The target was a bacterial Rieske 2Fe-2S domain-containing protein. Its site consisted mainly of β-strands, offering backbone hydrogen bonds and hydrophobic side chains with charged residues around them.

Target sequence: MGKSRENKRKPPREGRTITVGRAESVPVGRGATVKMKDGSEIALFNVGGQFHAIENFCPHKGYPIADSRLYGNIVECEHHGWRFDVRNGECYTKAGCSLERFDVAIEDGWIRITI

The starting design was a 67-residue minibinder: PPPRRFTAVDDDGDDHVAEDMPLFESPEQVREYVRELARFLGLSPRRERRLRRRFLRAWREARRAAQ

Predicted complex (target, then binder):
Amino acid sequence: MGKSRENKRKPPREGRTITVGRAESVPVGRGATVKMKDGSEIALFNVGGQFHAIENFCPHKGYPIADSRLYGNIVECEHHGWRFDVRNGECYTKAGCSLERFDVAIEDGWIRITI
Amino acid sequence: PPPRRFTAVDDDGDDHVAEDMPLFESPEQVREYVRELARFLGLSPRRERRLRRRFLRAWREARRAAQ
């Protein structure tokens, strides 16, 4: 794993790995919510068989985005149409409003996220 | 109701409590899920029992609240 600061609007966290569920539980083109013990949430998306994880928090008004509509790699918040690339958290709608991205791996069918 | 909500579990098996129980339709599904998760994480029988109790309690509470 390469911890890197060169690609840092929302740098990958270094720390613990958590196990969140079975990969088969999230169909292609769908999202899922991951609840953390501190009350924060991660939005997890299955795009073409690849899993991506970003904050489950639209910075506009704080609405969750995990169940929002996906267009390829782009999730669109239903309330005001803010759009994010789920691969890296970049916000298309407003500069400086990017979301934290988290590394995701599938191990023995289990979804593992580094926080 | 959203169909996919997960509770995060660390490698020790004790850090989180399940909130969204639409993923489980019965307590047997909860027990099996926890058994498989404990096997994957290598949890001791004591840690597995503790995790199972937490998951079952959260599942029962979620079902009651949904009634």

The binder's first strand paired with the backbone of target T33, the loop after it reached target I18, T19 and K35 to K37, and its first helix lay against target W110. Each round applied script-chosen substitutions to the working design, the best one found up to that point. All structures and binding effects here were computed, and would take experiments to confirm.

The first round combined R4I, F6L and L23Q. In the binder's strand, R4 had touched target S25 and A32, and F6 had spread across target V20, G21, S25, V26, A32 and V34; loop residue L23 had no lasting contact. The variant was predicted to bind better and became the working design. I4 now met target V26, R30 and A32, L6 rested on target V20, A32 and V34, and Q23 stayed clear. Binder R5 also gained a salt bridge to target D67. Aliphatic side chains may have seated the strand better, though this round could not credit any one substitution.

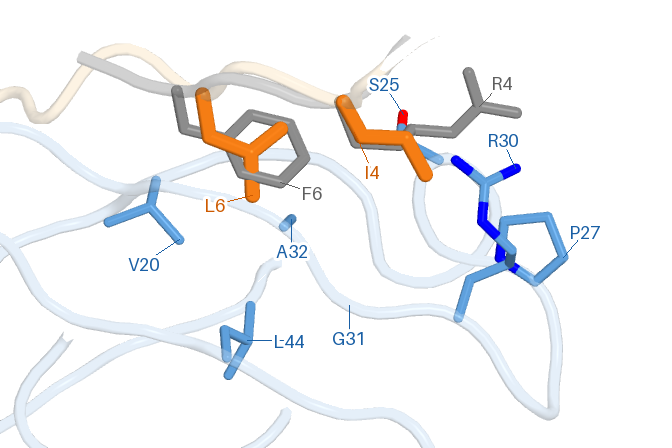
F6L and R4I near target V20, S25, R30 and A32, with old side chains gray, new ones orange and target residues blue. Dashes in these pictures mark polar contacts in a single prediction; the text follows the consensus of the predictions, so the two can differ.

Next came D15M, at a loop position with no persistent target contact. It was predicted to strengthen binding and was carried forward. M15 only grazed target K37, but neighboring binder D14 formed a salt bridge with that lysine, so the benefit may have come indirectly, through the loop's shape.

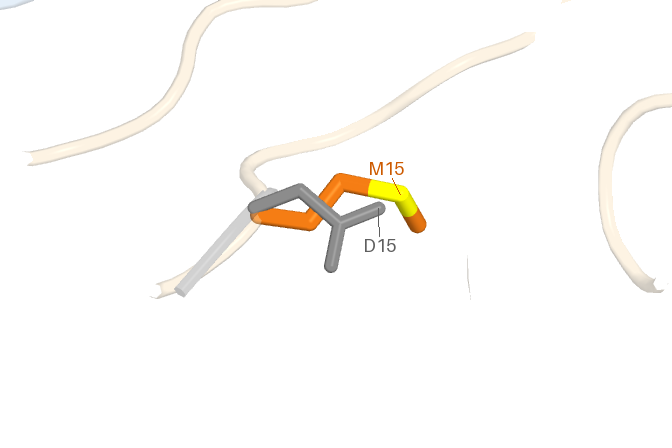
D15M, with no target residue close enough to be drawn.

Round three paired R5K with V17I. R5 had hydrogen-bonded to target T33 and bridged to target D67, while V17, in the loop, leaned on target K35. The pair ranked about the same and was not kept. K5 lost those polar bonds, whereas I17 touched target K35, M36 and K37 and bonded to the K35 backbone. Losses and gains may have cancelled, or neither mattered much.

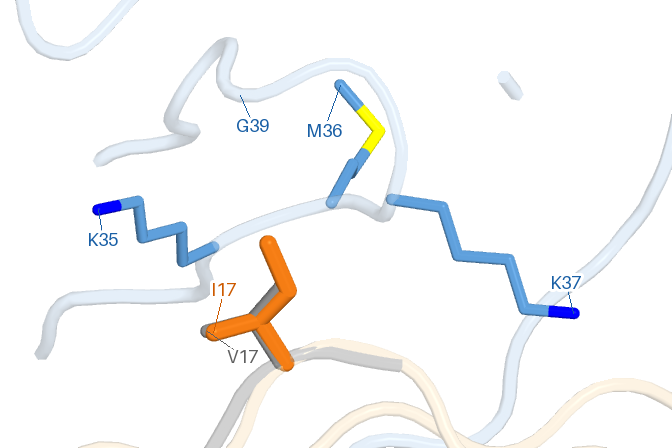
V17I beside target K35, M36 and K37.

A8P replaced a loop alanine that sat against target I18. The design ranked worse, so alanine stayed. P8 reached target V34 as well as I18, but binder H16 lost its hold on target M36 and the K37 backbone, and the D14 salt bridge disappeared. Proline restricts backbone geometry and may have displaced the loop farther along.

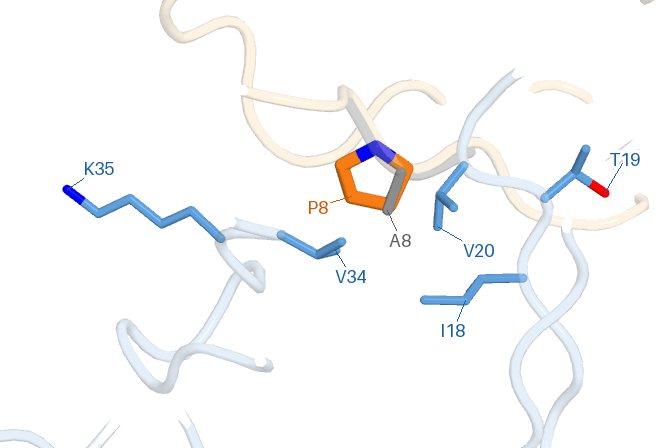
A8P among target I18, V20, V34 and K35.

In round five, I4K changed the strand residue that touched target V26, R30 and A32. Predicted binding was essentially unchanged, and I4 remained. K4 gave up those contacts but kept its backbone bond to target T33, while binder P2 and P3 found target P27 and S25. Backbone pairing seemed to matter more here than the side chain.

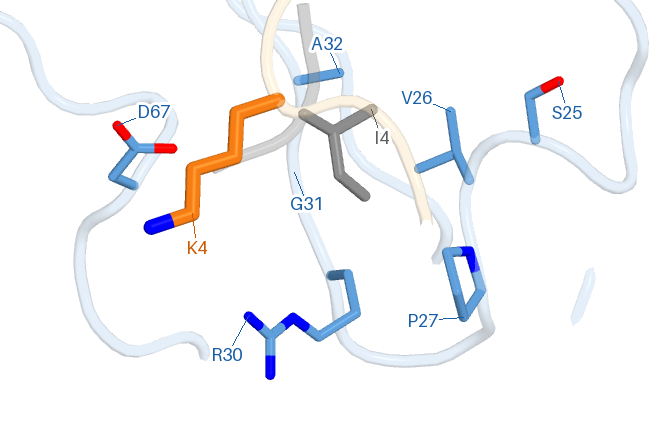
I4K near target V26, P27, R30 and A32.

Round six brought together T7G, E19Q and Y33A. In the loop, T7 had brushed target T19 and V20, and E19 had formed a salt bridge with target K35; on the helix, Y33 lay against target W110. The combination was predicted to destabilize the complex greatly and was dropped. A33 no longer reached the tryptophan, G7 and Q19 made only glancing contacts, and binder H16 again lost its hold. Losing aromatic packing or loosening the loop with glycine could each have been costly, but their effects were not separated.

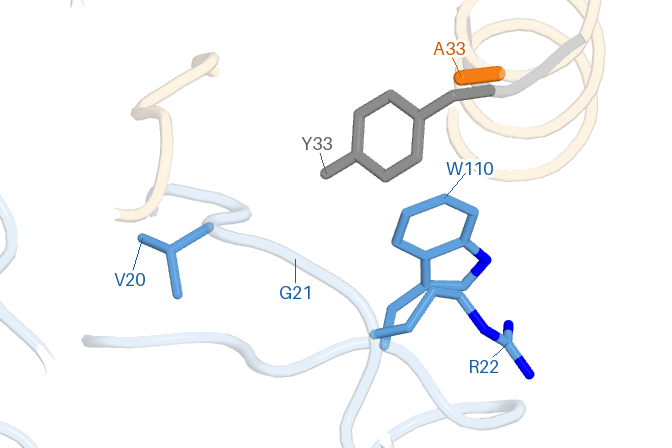
Y33A near target G21, R22 and W110.

R5Q and V9A followed. R5 had engaged target T33 and D67, and loop residue V9 shared a backbone hydrogen bond with target T19. This variant ranked far worse and was set aside. Q5 only skimmed target T33, and the salt bridges from binder positions 5 and 14 were gone, while A9 kept its backbone bond. Position 5 had lost its bridge in round three without a net penalty, so the contacts did not readily explain so large a drop.

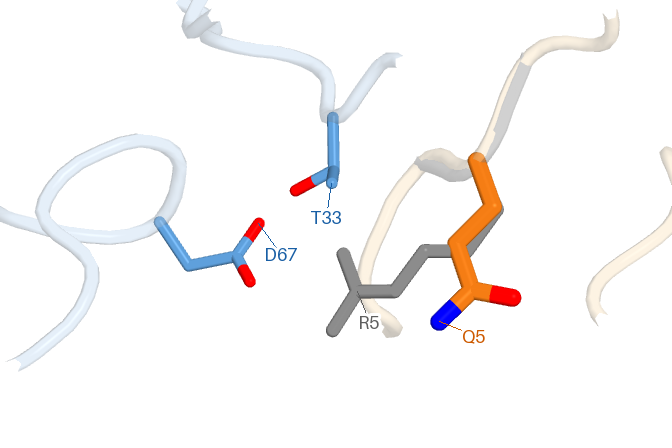
R5Q beside target T33 and D67.

Round eight tried D11A with E19G. Both loop residues had made salt bridges, D11 to target R112 and E19 to target K35. Together the substitutions were predicted to stabilize the complex, and both entered the working design. A11 lightly touched target T17, G19 had no stable contact, and binder P3 settled against target D67. Both bridges were lost, as was that of binder D14. Exposed salt bridges often contribute little because water solvates the separate charges well, and removing these may have let the loop sit more comfortably.

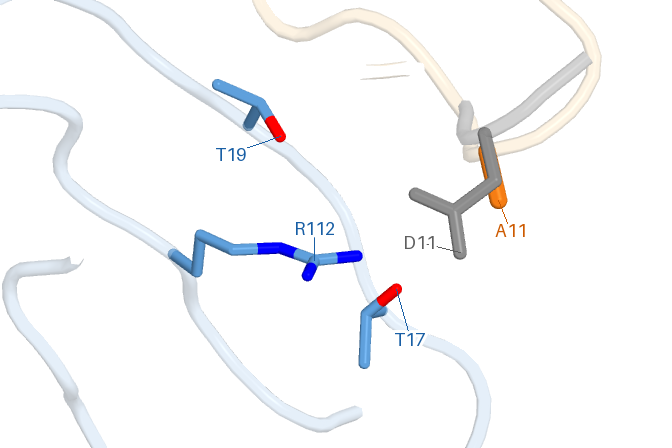
D11A near target T17, T19 and R112.

The ninth round combined D10I, H16Y and L37W. D10 had grazed target R16, T17 and I18; H16 had touched target M36 and K37, hydrogen-bonding to the latter's backbone; and helix residue L37 lay on target T19 and W110. The result was predicted to bind far worse and was discarded. I10 pressed against target R16 and I18, and W37 added target V20 and G21. However, Y16 lost the hydrogen bond and target M36, while binder A8 and V17 came away from target I18 and K35. The added bulk may have made new contacts at the expense of the loop's existing fit.

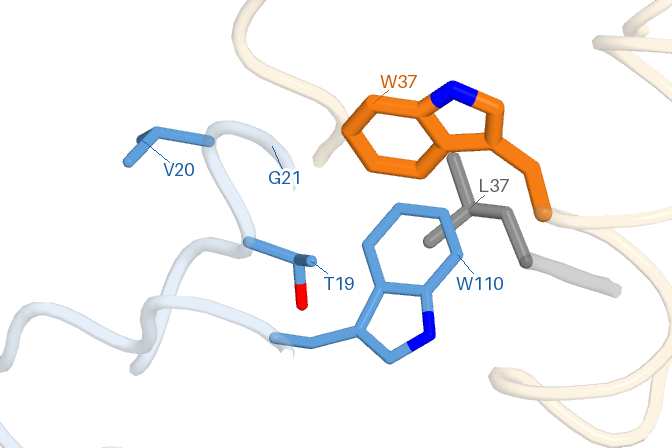
L37W beside target T19, V20, G21 and W110.

L6F then restored the starting residue where leucine had been nestled against target V20, A32 and V34. On its own, it was predicted to weaken binding sharply, so leucine stayed. The ring touched more of the target, extending to L44 and I111, yet binder H16 lost target M36 and binder V17 lost a backbone bond to target K35. Phenylalanine was probably too large to fit without shifting other parts of the binder. This also suggested that F6L had contributed to the first round's gain.

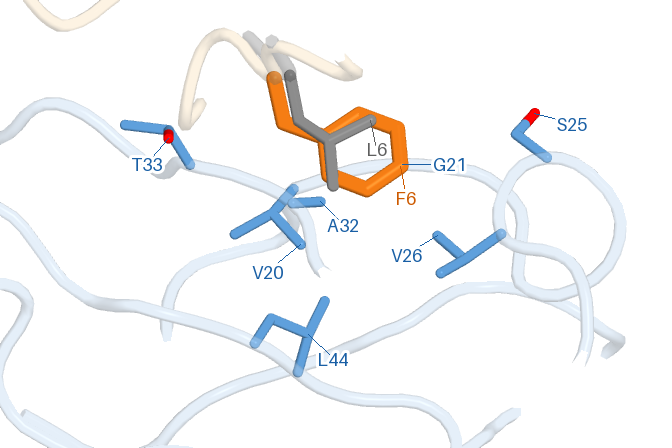
L6F among target V20, S25, V26, A32 and L44.

Round eleven introduced P3Y and V17D, at loop positions touching target D67 and K35, respectively. The pair ranked worse and was not adopted. Both new residues kept those partners, though D17 formed no salt bridge with the lysine. Elsewhere, binder P1 lost target R30 and binder L6 lost target V34, hinting that one or both substitutions had shifted the strand.

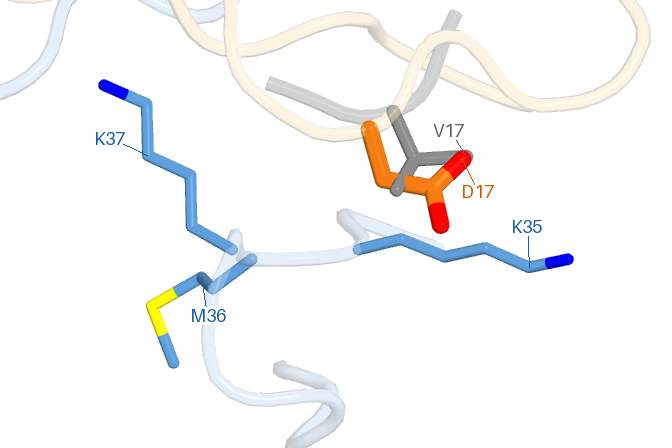
V17D beside target K35, M36 and K37.

Y33H exchanged the helix tyrosine that lay against target W110. It left predicted binding about level, and the working design kept tyrosine. H33 maintained the tryptophan contact that alanine had lost, suggesting that a smaller aromatic ring was sufficient.

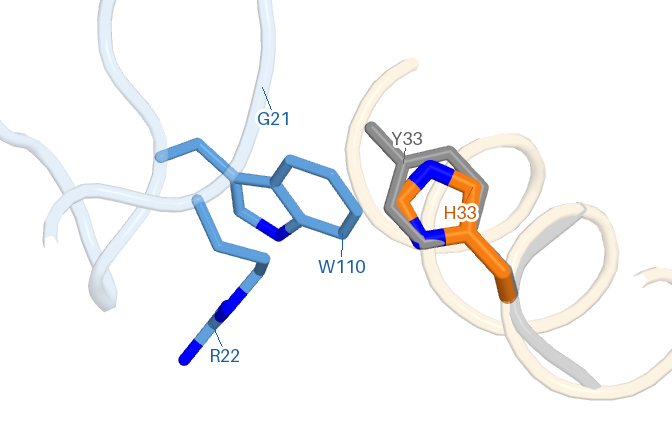
Y33H near target G21, R22 and W110.

Round thirteen joined L6F, A8S and E36D. L6 had occupied the patch formed by target V20, A32 and V34, A8 touched target I18, and helix residue E36 just reached target W110. The variant was predicted to bind far worse and was rejected. F6 spread out as before, S8 added target V20 and a hydrogen bond to the target K35 backbone, and D36 stayed peripheral. Binder V17 again lost its backbone bond. L6F alone had caused a large drop, so little could be inferred about its companions.

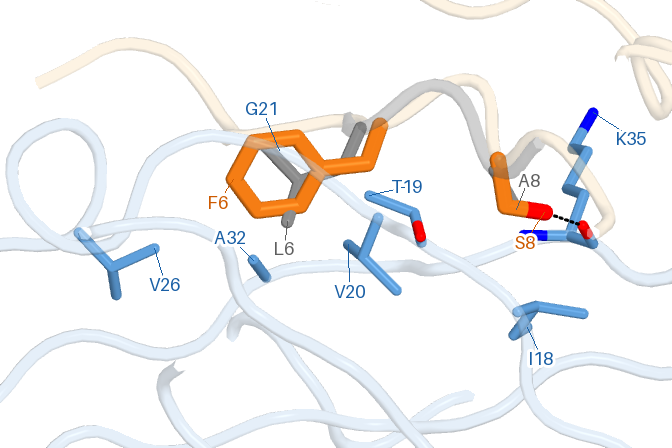
L6F and A8S among target I18, V20, A32 and K35.

I4M, L6Q and D14G came next. I4 had contacted target R30 and A32, L6 sat on its hydrophobic patch, and loop residue D14 now only brushed target K37. This set ranked far worse, leaving the working design unchanged. M4 added target V26 and P27, and G14 had no lasting contact. Q6 hydrogen-bonded to target S25 and the V20 backbone but lost target V34, and binder V17's backbone bond broke once more. Placing a polar amide on a hydrophobic patch was a plausible cost, although it was not tested alone.

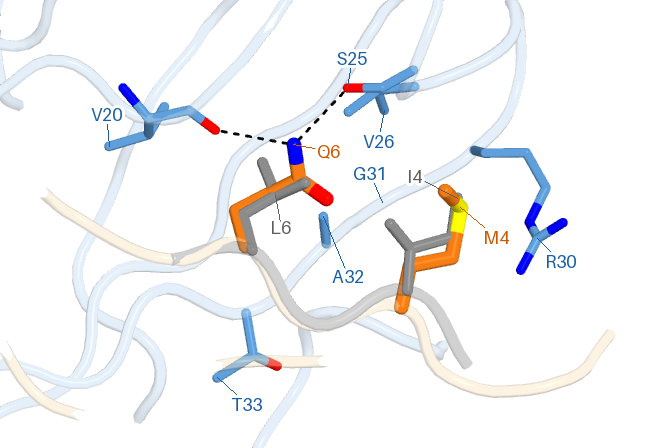
L6Q and I4M near target V20, S25, V26, R30 and A32.

R5L replaced the strand arginine that formed a salt bridge with target D67. The complex was predicted to be about as stable as before, and R5 was retained. L5 lay against target T33 instead, so either that contact compensated or the bridge was worth little. In hindsight, this cast suspicion on V9A in round seven, without isolating it.

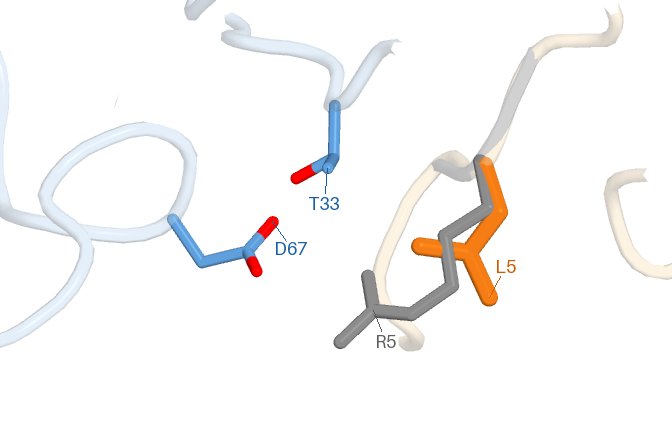
R5L beside target T33 and D67.

Round sixteen made the loop substitutions T7P, H16V and D20G. T7 had skimmed target T19 and V20, H16 held target M36 and K37, and D20 had no regular partner. The changes were predicted to weaken binding and were not kept. P7 and G20 engaged the target no more than their predecessors, while V16 touched only target K37, without the hydrogen bond. Binder V17 lost its backbone bond, and binder F40 lost target T19. Valine's side chain cannot hydrogen-bond, which may explain part of the decline, but proline or glycine could also have reshaped the loop.

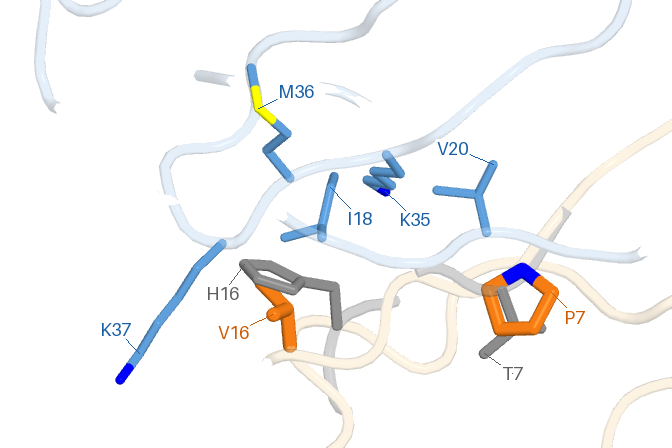
H16V and T7P near target I18, V20, M36 and K37.

The best design overall was the one from round eight, carrying R4I, F6L, D11A, D15M, E19G and L23Q. It ranked far better than the start, and its interface was predicted with confidence.

Final sequence: PPPIRLTAVDADGDMHVAGDMPQFESPEQVREYVRELARFLGLSPRRERRLRRRFLRAWREARRAAQ

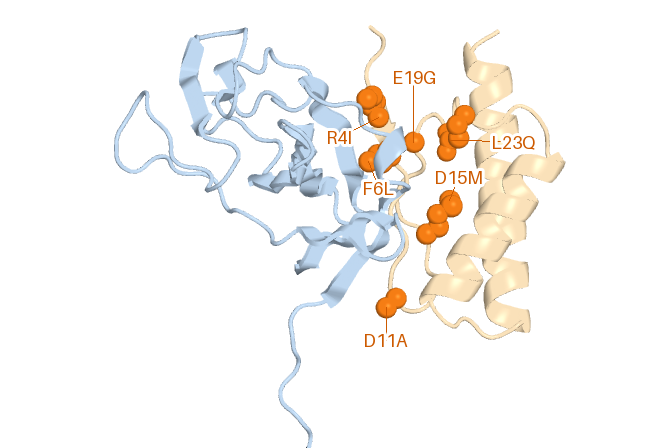
The whole final complex, with the target pale blue, the binder pale orange and side chains that differ from the start as orange spheres.

For this target, the predictions favored a binder held by backbone hydrogen bonds: from positions 4 and 6 to target T33, from position 9 to target T19, and from position 17 to target K35. The clearest side-chain preference was for a medium-sized aliphatic residue, leucine, at binder position 6, against target V20, A32 and V34. In the loop, they favored alanine over proline at position 8 and, on evidence from combined substitutions only, histidine at 16 and valine at 9 and 17. On the helix, binder Y33, L37 and F40 covered target W110; histidine served about as well at 33, and F40 was never varied. Binder positions 4 and 5 tolerated both charged and aliphatic side chains, and the salt bridges from positions 11 and 19 appeared dispensable. The predictions argued against phenylalanine, and probably a polar residue, at position 6, and against changes that added local contacts while loosening the loop from target K35 to K37.